The target is a bacterial DUF4372 domain-containing protein.

Target sequence: MIMPTKHTHFSESLLGFGGYLLKMINSKRTVDSLWNEYQKDLSRKNYTAKHNFDNFLLTLVFLHSVGAIEERGGGVVKCS

Starting antibody Fv, numbered sequentially along each chain: VH: EVTLKESGPALVKPTQTLTLTCTFSGFSKGQARLAKGWIRQPPGKALEWLANIWFFDSKTYNPSLKNRLTISKDTSKNQVVLTMTNMDPVDTATYYCARIFRRRFDVWGQGTMVTVSS VL: DIQMTQSPSSLSASVGDRVTITCLASEDIDKYLAWYQQKPGKAPKLLIYAASSLESGVPSRFSGSGSGTDYTLTISSLQPEDFATYYCQQSYSDLWTFGGGTKVEIK

This is the structural model for those sequences.
């Protein structure tokens, strides 16, 4: 059975994952530390959507392109 | 397979400006933005960190050298460039570029030896 | 600025020996510590990151431990290819620093 939501899941996953990452950026975070915290949340089942590292990086590019985050001194911060 | 390669002059005269280019390949499209750093090593001496350029092009520099260093990244050309002004014989070293991942240098270039001499 | 003090500066050991190298940070670096191996004429190679995580492809005889300011690299049974210089490096702050290195030589 073909899942009819693959296009929708990708778009929703980008937005949904972006929202999750924004909540995680409650202080200055390095890209790497954010990835590590996501991996911890996966292992502790505090978040369940699985994304590979490339999708994580693309989500950060998306957040940056829409002005939701900016980079300072090797870390990312949420724009208010 | 991810690779980095340093290029630039082997010999520089005192007071001149050194420009080094790091060319990287084998990166997936999303990973081309990953942070890079420059490290040097004088002959027979320890590694010395010079500068990092981060995912969205913010920069951090070794504070003892910050007035002499400029780092830039051109993701479209797969290049990172380091410029170091007012070279002195004490700056004679092998210069390495490296990829930064999880706050460590996980992939290194082969290094390029730069000699500063009259 | 975080200083990294590495000891010993050199050591001599035989194949099969257990080798221990220490790295002291001037302040708590919360396990943001990497270990590199460098052979003469070659670029450094990452061995350990996050104080204790083994990089892919690195032999299991290498291990890292420590927390706070005190960190250790251990080679459980030294092999001929392990004669090299080893460096620690902190990445806790935005200003990265290396230790002075430890040269491991054949006895």
């Amino acid at each position: 059975m073909i899942m009819p939501t693959k296009h929708t899941h990708f778009s929703e996953s980008l937005l949904g994952f972006g929202g999750y990452l924004l909540k995680m950026i409650n202080s200055k975070r390095t890209v790497d530390s954010l990835w590590n915290e996501y991996q911890k949340d996966l292992s502790r089942k505090n978040y369940t959507a699985k994304h590979n590292f490339d999708n994580f990086l693309l989500t950060l590019v998306f957040l940056h392109s829409v002005g939701a985050i900016e980079e300072r001194g090797g870390g990312v911060v949420k724009c208010s | 397979e991810v690779t980095l390669k340093e290029s630039g002059p082997a010999l520089v005269k005192p007071t001149q400006t050194l420009t080094l280019t790091c060319t990287f390949s084998g990166f997936s499209k999303g990973q081309a933005r990953l942070a890079k750093g420059w490290i040097r090593q004088p002959p027979g001496k320890a590694l010395e960190w010079l500068a990092n350029i981060w995912f969205f092009d913010s920069k951090t520099y070794n504070p003892s050298l910050k007035n002499r260093l400029t780092i830039s990244k051109d993701t479209s050309k797969n290049q990172v460039v380091l410029t170091m002004t007012n070279m002195d014989p004490v700056d004679t070293a092998t210069y390495y570029c490296a990829r930064i991942f999880r706050r460590r240098f996980d992939v290194w270039g082969q290094g390029t030896m730069v000699t500063v001499s009259s | 600025d975080i200083q990294m003090t590495q000891s010993p500066s050199s050591l001599s050991a035989s194949v099969g020996d257990r080798v221990t190298i220490t790295c002291l940070a001037s302040e708590d670096i919360d396990k943001y510590l990497a270990w590199y191996q460098q052979k003469p004429g070659k670029a450094p190679k990452l061995l350990i990151y996050a104080a204790s995580s083994l990089e892919s492809g690195v032999p299991s005889r290498f291990s890292g431990s420590g927390s706070g300011t005190d960190y250790t690299l251990t080679i459980s049974s030294l092999q001929p290819e392990d004669f090299a210089t080893y460096y620690c490096q902190q990445s806790y702050s935005d200003l990265w620093t290396f230790g002075g290195g430890t040269k491991v030589e054949i006895k």

All structures and binding outcomes here are computed predictions, and none has been measured.

The first trial mutates heavy-chain tryptophan 54 to glycine and phenylalanine 55 to leucine, both in CDR-H2. In short, the prediction is far worse than for the starting design. Trp54 originally rests on target Gly74, and Phe55 on target Val31, Leu57 and Val61. The variant has no reliable pose. Lost aromatic surface is a plausible cause, but neither mutation can be blamed alone.

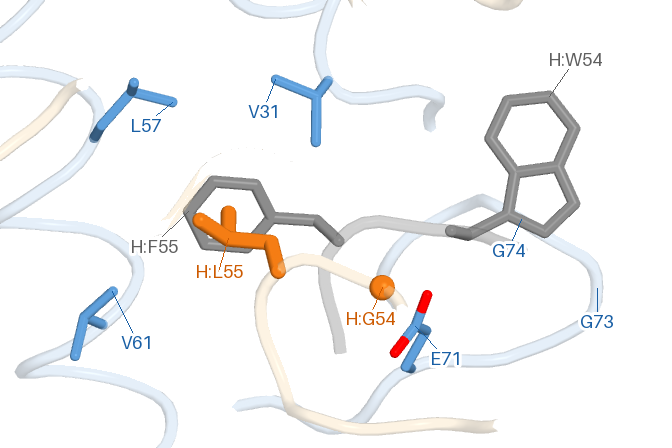
Heavy-chain tryptophan 54 to glycine and phenylalanine 55 to leucine, with old side chains gray, new ones orange, and target residues including Leu57 and Gly74 blue. These views use one predicted model apiece and draw its polar contacts as dashes; the text counts only contacts that most of the models share.

Given heavy-chain phenylalanine 56 to tyrosine, the model expects greatly diminished binding. Phe56, in CDR-H2, sits among target Leu60, Val61, His64, Ile69, Glu71 and Val76. The tyrosine variant cannot be placed with confidence, which suggests that this largely hydrophobic pocket has trouble accommodating an added hydroxyl.

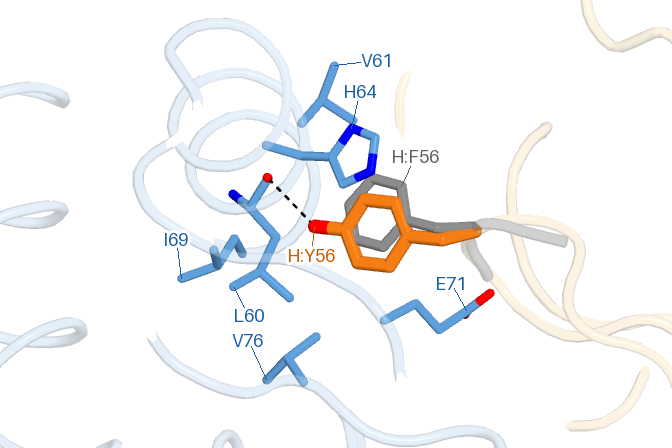
Heavy-chain phenylalanine 56 to tyrosine, with target Leu60, Val61, His64 and Ile69.

The binder with heavy-chain glutamine 31 to alanine and aspartate 57 to arginine is a weaker predicted hit than the running best. Gln31, in CDR-H1, hydrogen-bonds to target Asp54, whereas alanine only grazes target Asp54 and Leu57. In CDR-H2, Arg57 keeps the backbone hydrogen bond to target Glu71. The missing glutamine bond may matter, though the charge reversal could also contribute.

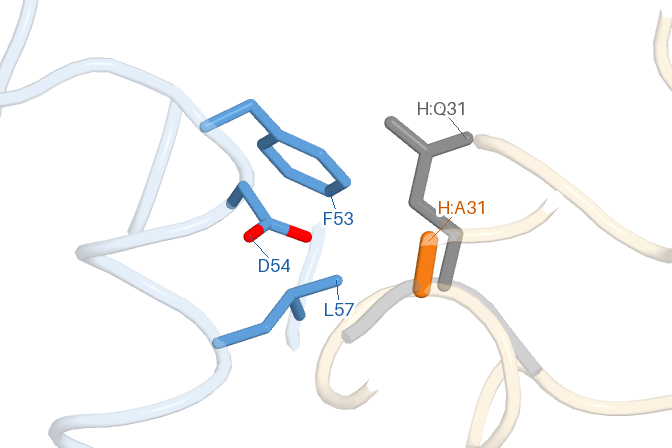
Heavy-chain glutamine 31 to alanine, with target Phe53, Asp54 and Leu57.

For heavy-chain serine 58 to glycine, the prediction in a word is worse. Ser58, in CDR-H2, lies against target Glu71 and hydrogen-bonds to it through both backbone and side chain. Glycine retains only the backbone bond, so the small hydroxyl appears to be a useful partner for the carboxylate.

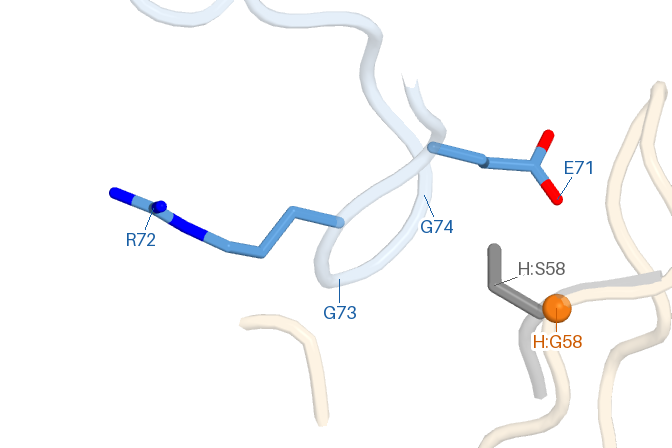
Heavy-chain serine 58 to glycine, with target Glu71 through Gly74.

With heavy-chain phenylalanine 56 to valine and arginine 102 to valine, expected binding falls sharply. Phe56 fills the pocket around target Leu60 and Val61, while Arg102, in CDR-H3, meets target Asp32 through packing and a backbone hydrogen bond. No dependable pose emerges. Valine may be too short for either role, but the effects are not separated.

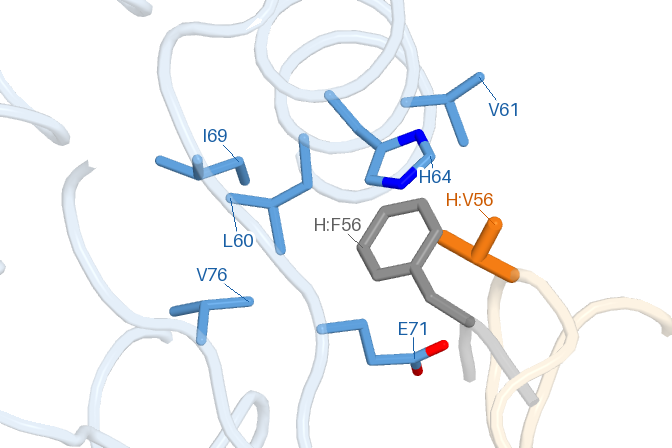
Heavy-chain phenylalanine 56 to valine, with target Leu60, Val61, His64 and Val76.

Heavy-chain serine 58 to phenylalanine gives a much weaker predicted hit than the running best. Serine fits closely against target Glu71, and the variant has no trustworthy pose to compare. A bulky ring with no hydroxyl probably suits this polar spot poorly.

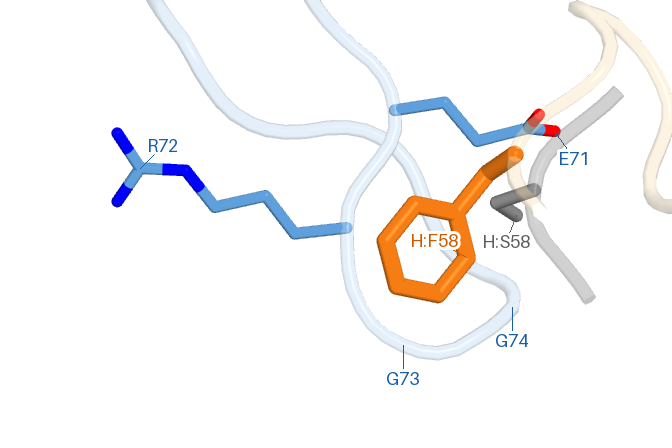
Heavy-chain serine 58 to phenylalanine, with target Glu71 through Gly74.

For heavy-chain aspartate 57 to glycine, the computed verdict is worse. Either residue makes the backbone hydrogen bond to target Glu71, so the local contacts do not explain the drop. Farther away, heavy-chain Arg103 loses its packing against target Thr30.

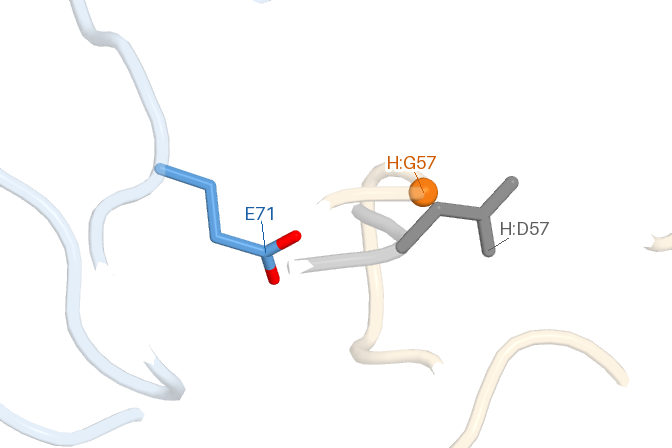
Heavy-chain aspartate 57 to glycine, with target Glu71.

Given heavy-chain phenylalanine 55 to valine, the model expects diminished binding. The backbone still bonds to target Glu71, but the packing against target Val31, Leu57 and Val61 disappears. Valine's short reach may be responsible, as may its branching close to the backbone.

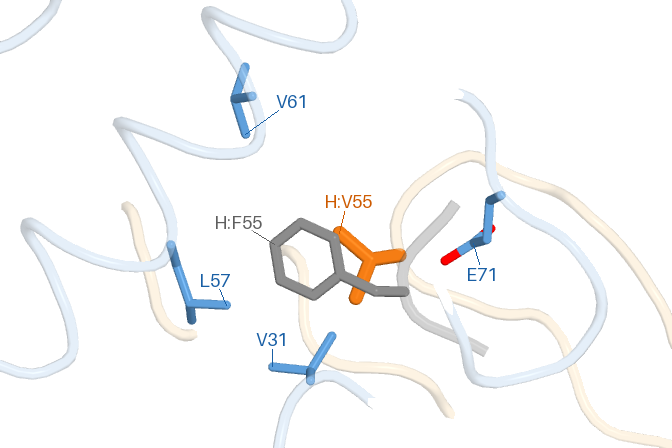
Heavy-chain phenylalanine 55 to valine, with target Val31, Leu57, Val61 and Glu71.

The binder with heavy-chain phenylalanine 55 to lysine is predicted to be a comparable hit to the running best. Lysine keeps the backbone bond and still reaches target Leu57, presumably with its aliphatic stem. Heavy-chain Arg102 gains contacts with target Asn36 and Phe53, and Arg103 with target Asp32. These may offset the contacts that heavy-chain Ser28, Leu34 and Phe56 lose with target Asp54, Phe53 and Val76, respectively. The mutation is not kept.

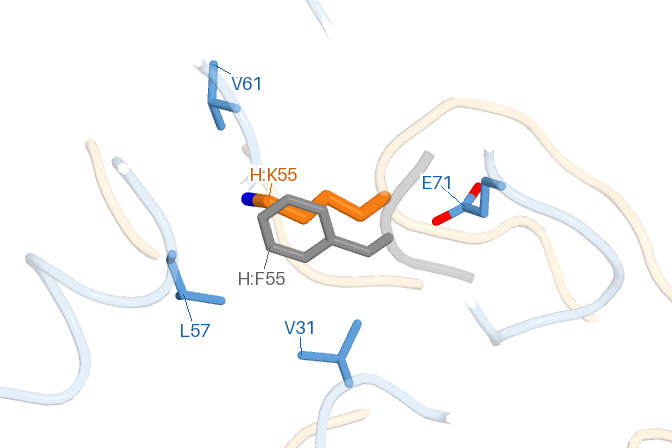
Heavy-chain phenylalanine 55 to lysine, with target Val31, Leu57, Val61 and Glu71.

Heavy-chain tryptophan 54 to tyrosine is, in a word, neutral in the prediction. Tyrosine lies on target Gly74 as tryptophan does, suggesting that either flat ring can cover this glycine loop. The starting design remains the running best.

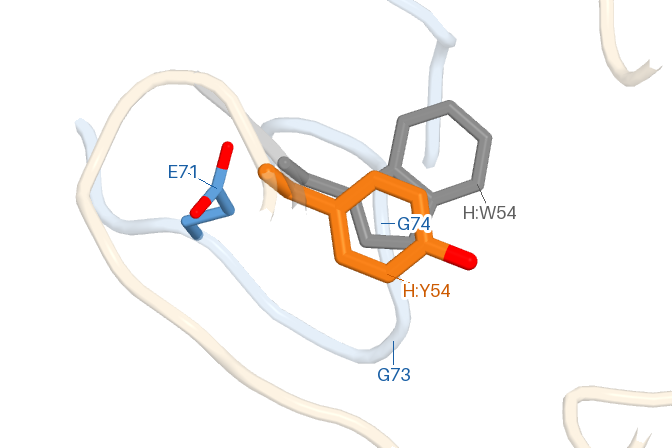
Heavy-chain tryptophan 54 to tyrosine, with target Glu71, Gly73 and Gly74.

With heavy-chain glycine 30 to leucine, in CDR-H1, the model expects improved binding. Glycine only brushes target Leu57, whereas leucine nestles against target Asp54, Leu57 and Leu58, probably burying helical surface that was left uncovered. Heavy-chain Arg102 also gains a hydrogen bond to target Asn36. This variant becomes the running best.

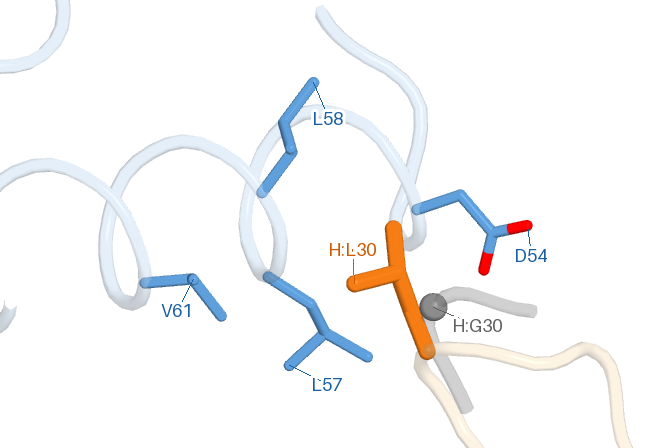
Heavy-chain glycine 30 to leucine, with target Asp54, Leu57 and Leu58.

Heavy-chain aspartate 57 to glycine, now alongside Leu30, gives a stronger predicted hit than the running best and is carried forward. The backbone bond to target Glu71 persists. Heavy-chain Ser58 gains a hydrogen bond to the backbone of target Gly73, heavy-chain Thr60 packs against that glycine, and heavy-chain Arg102 forms a salt bridge with target Asp32. Heavy-chain Ser28, Gln31 and Phe56 lose contacts with target Asp54, Phe53 and Ile69, respectively. Glycine may let the loop settle differently, and the opposite result in the starting design shows that its value depends on context.

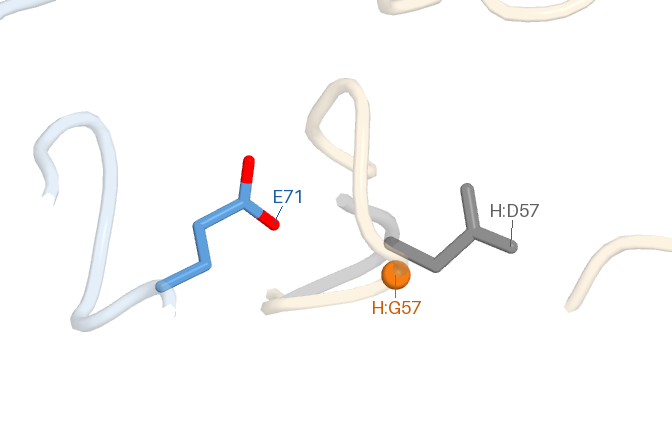
Heavy-chain aspartate 57 to glycine, beside target Glu71.

For heavy-chain arginine 33 to asparagine with phenylalanine 101 to tyrosine, the one-word prediction is neutral. Arg33, in CDR-H1, only skims target Val61 in the running best, and asparagine makes no consistent contact. In CDR-H3, Tyr101 preserves the ring packing against target Phe53. Little changes beyond heavy-chain Arg102 losing its packing on target Asp32, and neither mutation is kept.

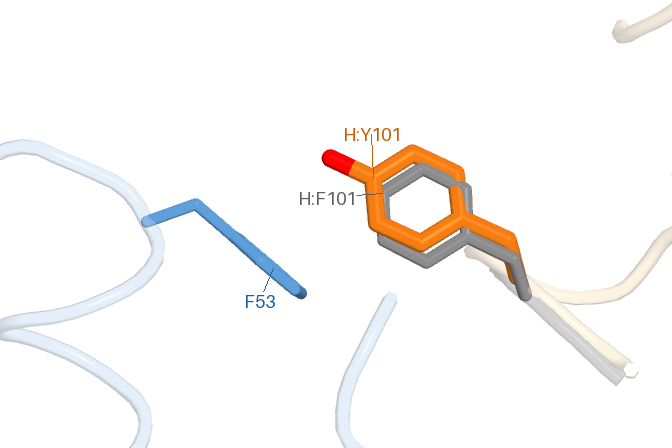
Heavy-chain phenylalanine 101 to tyrosine, with target Phe53.

Given heavy-chain arginine 102 to serine, expected binding is diminished. Serine touches target Asp32 and bonds to it through the backbone, but gives up the salt bridge, the hydrogen bond to target Asn36 and the packing on target Phe53. Heavy-chain Arg103 and light-chain Tyr32 also lose contacts. Gains in CDR-H1 apparently cannot replace arginine's reach and charge.

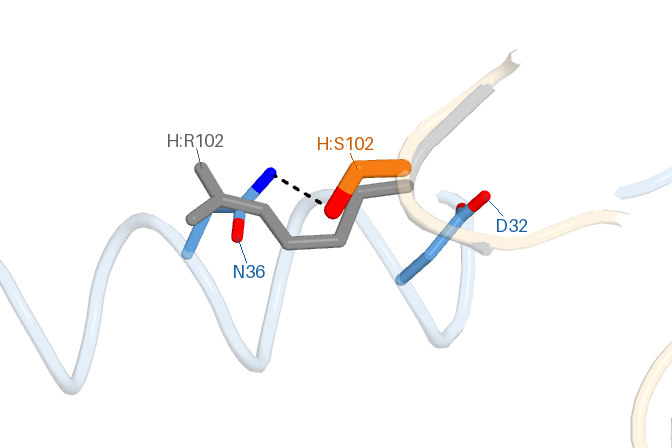
Heavy-chain arginine 102 to serine, with target Asp32 and Asn36 and the old binder overlaid on the new pose.

The binder with heavy-chain phenylalanine 55 to leucine and glycine 57 to lysine is a stronger predicted hit and becomes the running best. Both positions keep their backbone bonds to target Glu71. The ring's packing on target Leu57 and Val61 goes, as does that of heavy-chain Arg102 on target Asp32, while heavy-chain Leu34 now meets target Leu57. These contacts do not readily explain the gain, and neither mutation can take sole credit.

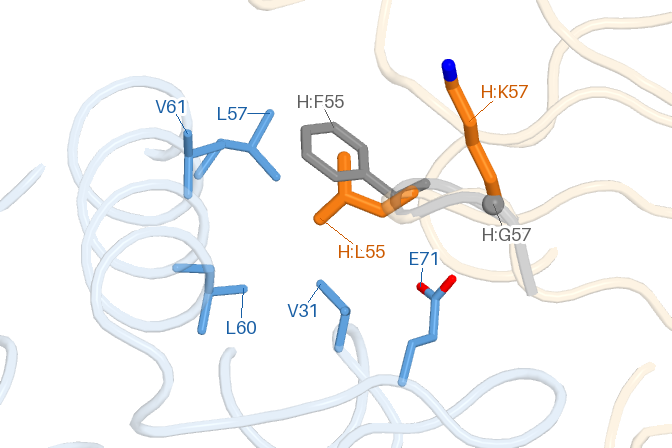
Heavy-chain phenylalanine 55 to leucine and glycine 57 to lysine, with target Leu57, Val61 and Glu71.

For heavy-chain serine 58 to threonine with threonine 60 to asparagine, the computed verdict is far worse. Thr58 engages target Glu71 but lacks serine's packing and hydrogen bond at target Gly73. Asn60 lets go of that glycine too, as does heavy-chain Trp54, and CDR-H3 loses packing on target Phe53 and Thr30. Together the mutations seem to spoil a close fit along the glycine loop.

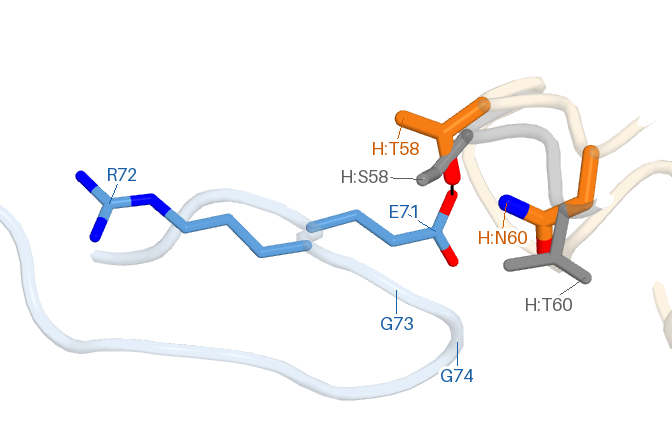
Heavy-chain serine 58 to threonine and threonine 60 to asparagine, with target Glu71 through Gly74.

With heavy-chain leucine 55 to tryptophan, the model expects greatly diminished binding. Tryptophan keeps the backbone bond and adds packing on target Leu57, but heavy-chain Leu34 loses its contact with that residue and light-chain Asp94 stops packing on target Gly73. The large indole may crowd its neighbours and shift the interface.

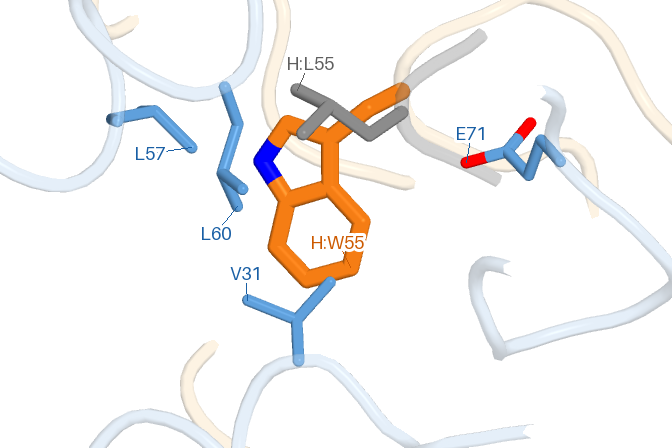
Heavy-chain leucine 55 to tryptophan, with target Val31, Leu57, Leu60 and Glu71.

The binder with heavy-chain leucine 34 to valine and arginine 103 to glycine is a weaker predicted hit than the running best. The shorter Val34 scarcely reaches target Leu57. Gly103 gives up arginine's packing on target Thr30 and Asp32 and its hydrogen bond to the backbone of target Gly74. Light-chain Tyr32 also loses its bond to target Asp32. Either shortened side chain could account for the decline.

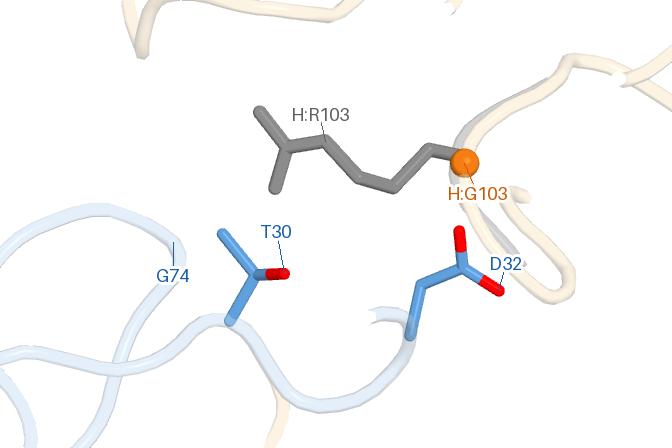
Heavy-chain arginine 103 to glycine, with target Thr30, Asp32 and Gly74.

The best design overall carries heavy-chain glycine 30 to leucine, phenylalanine 55 to leucine and aspartate 57 to lysine, the last by way of glycine. Its interface is modelled with confidence, and its predicted binding is far better than that of the starting design.

Final sequence: VH: EVTLKESGPALVKPTQTLTLTCTFSGFSKLQARLAKGWIRQPPGKALEWLANIWLFKSKTYNPSLKNRLTISKDTSKNQVVLTMTNMDPVDTATYYCARIFRRRFDVWGQGTMVTVSS VL: DIQMTQSPSSLSASVGDRVTITCLASEDIDKYLAWYQQKPGKAPKLLIYAASSLESGVPSRFSGSGSGTDYTLTISSLQPEDFATYYCQQSYSDLWTFGGGTKVEIK

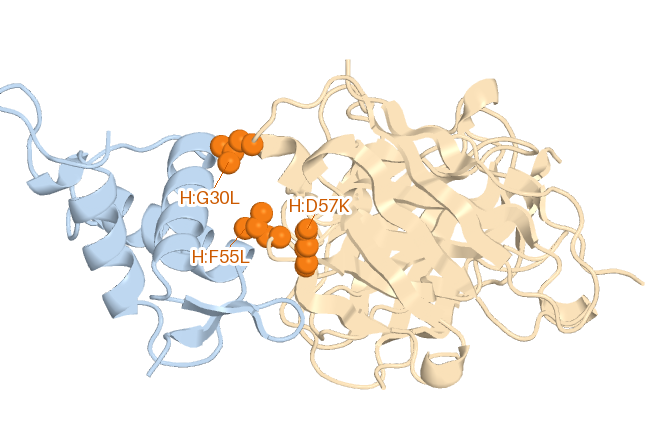
The final complex, with the target pale blue, the binder pale orange and side chains that differ from the start as orange spheres.

Against this target's helices, the predictions favor hydrophobic side chains: heavy-chain Phe56 in the pocket by target Leu60, Val61 and His64, heavy-chain Leu30 over target Leu57 and Leu58, and a ring at heavy-chain 101 against target Phe53. They also favor a CDR-H2 backbone bonded to target Glu71, with the small, polar Ser58 beside the glycine loop and tryptophan or tyrosine at heavy-chain 54 covering it. Near target Asp32 they prefer the long, positive heavy-chain Arg102. Heavy-chain Gln31, Leu34, Thr60 and Arg103 look worth keeping, though that evidence comes from paired mutations.

The predictions disfavor tyrosine at heavy-chain 56, glycine or a bulky ring at 58, valine or tryptophan at 55, and serine at 102. Heavy-chain 55 need not be aromatic, and 57 contacts the target through its backbone, so both are best judged in context. With heavy-chain Leu30 in place, leucine and lysine are the favored pair among those tried.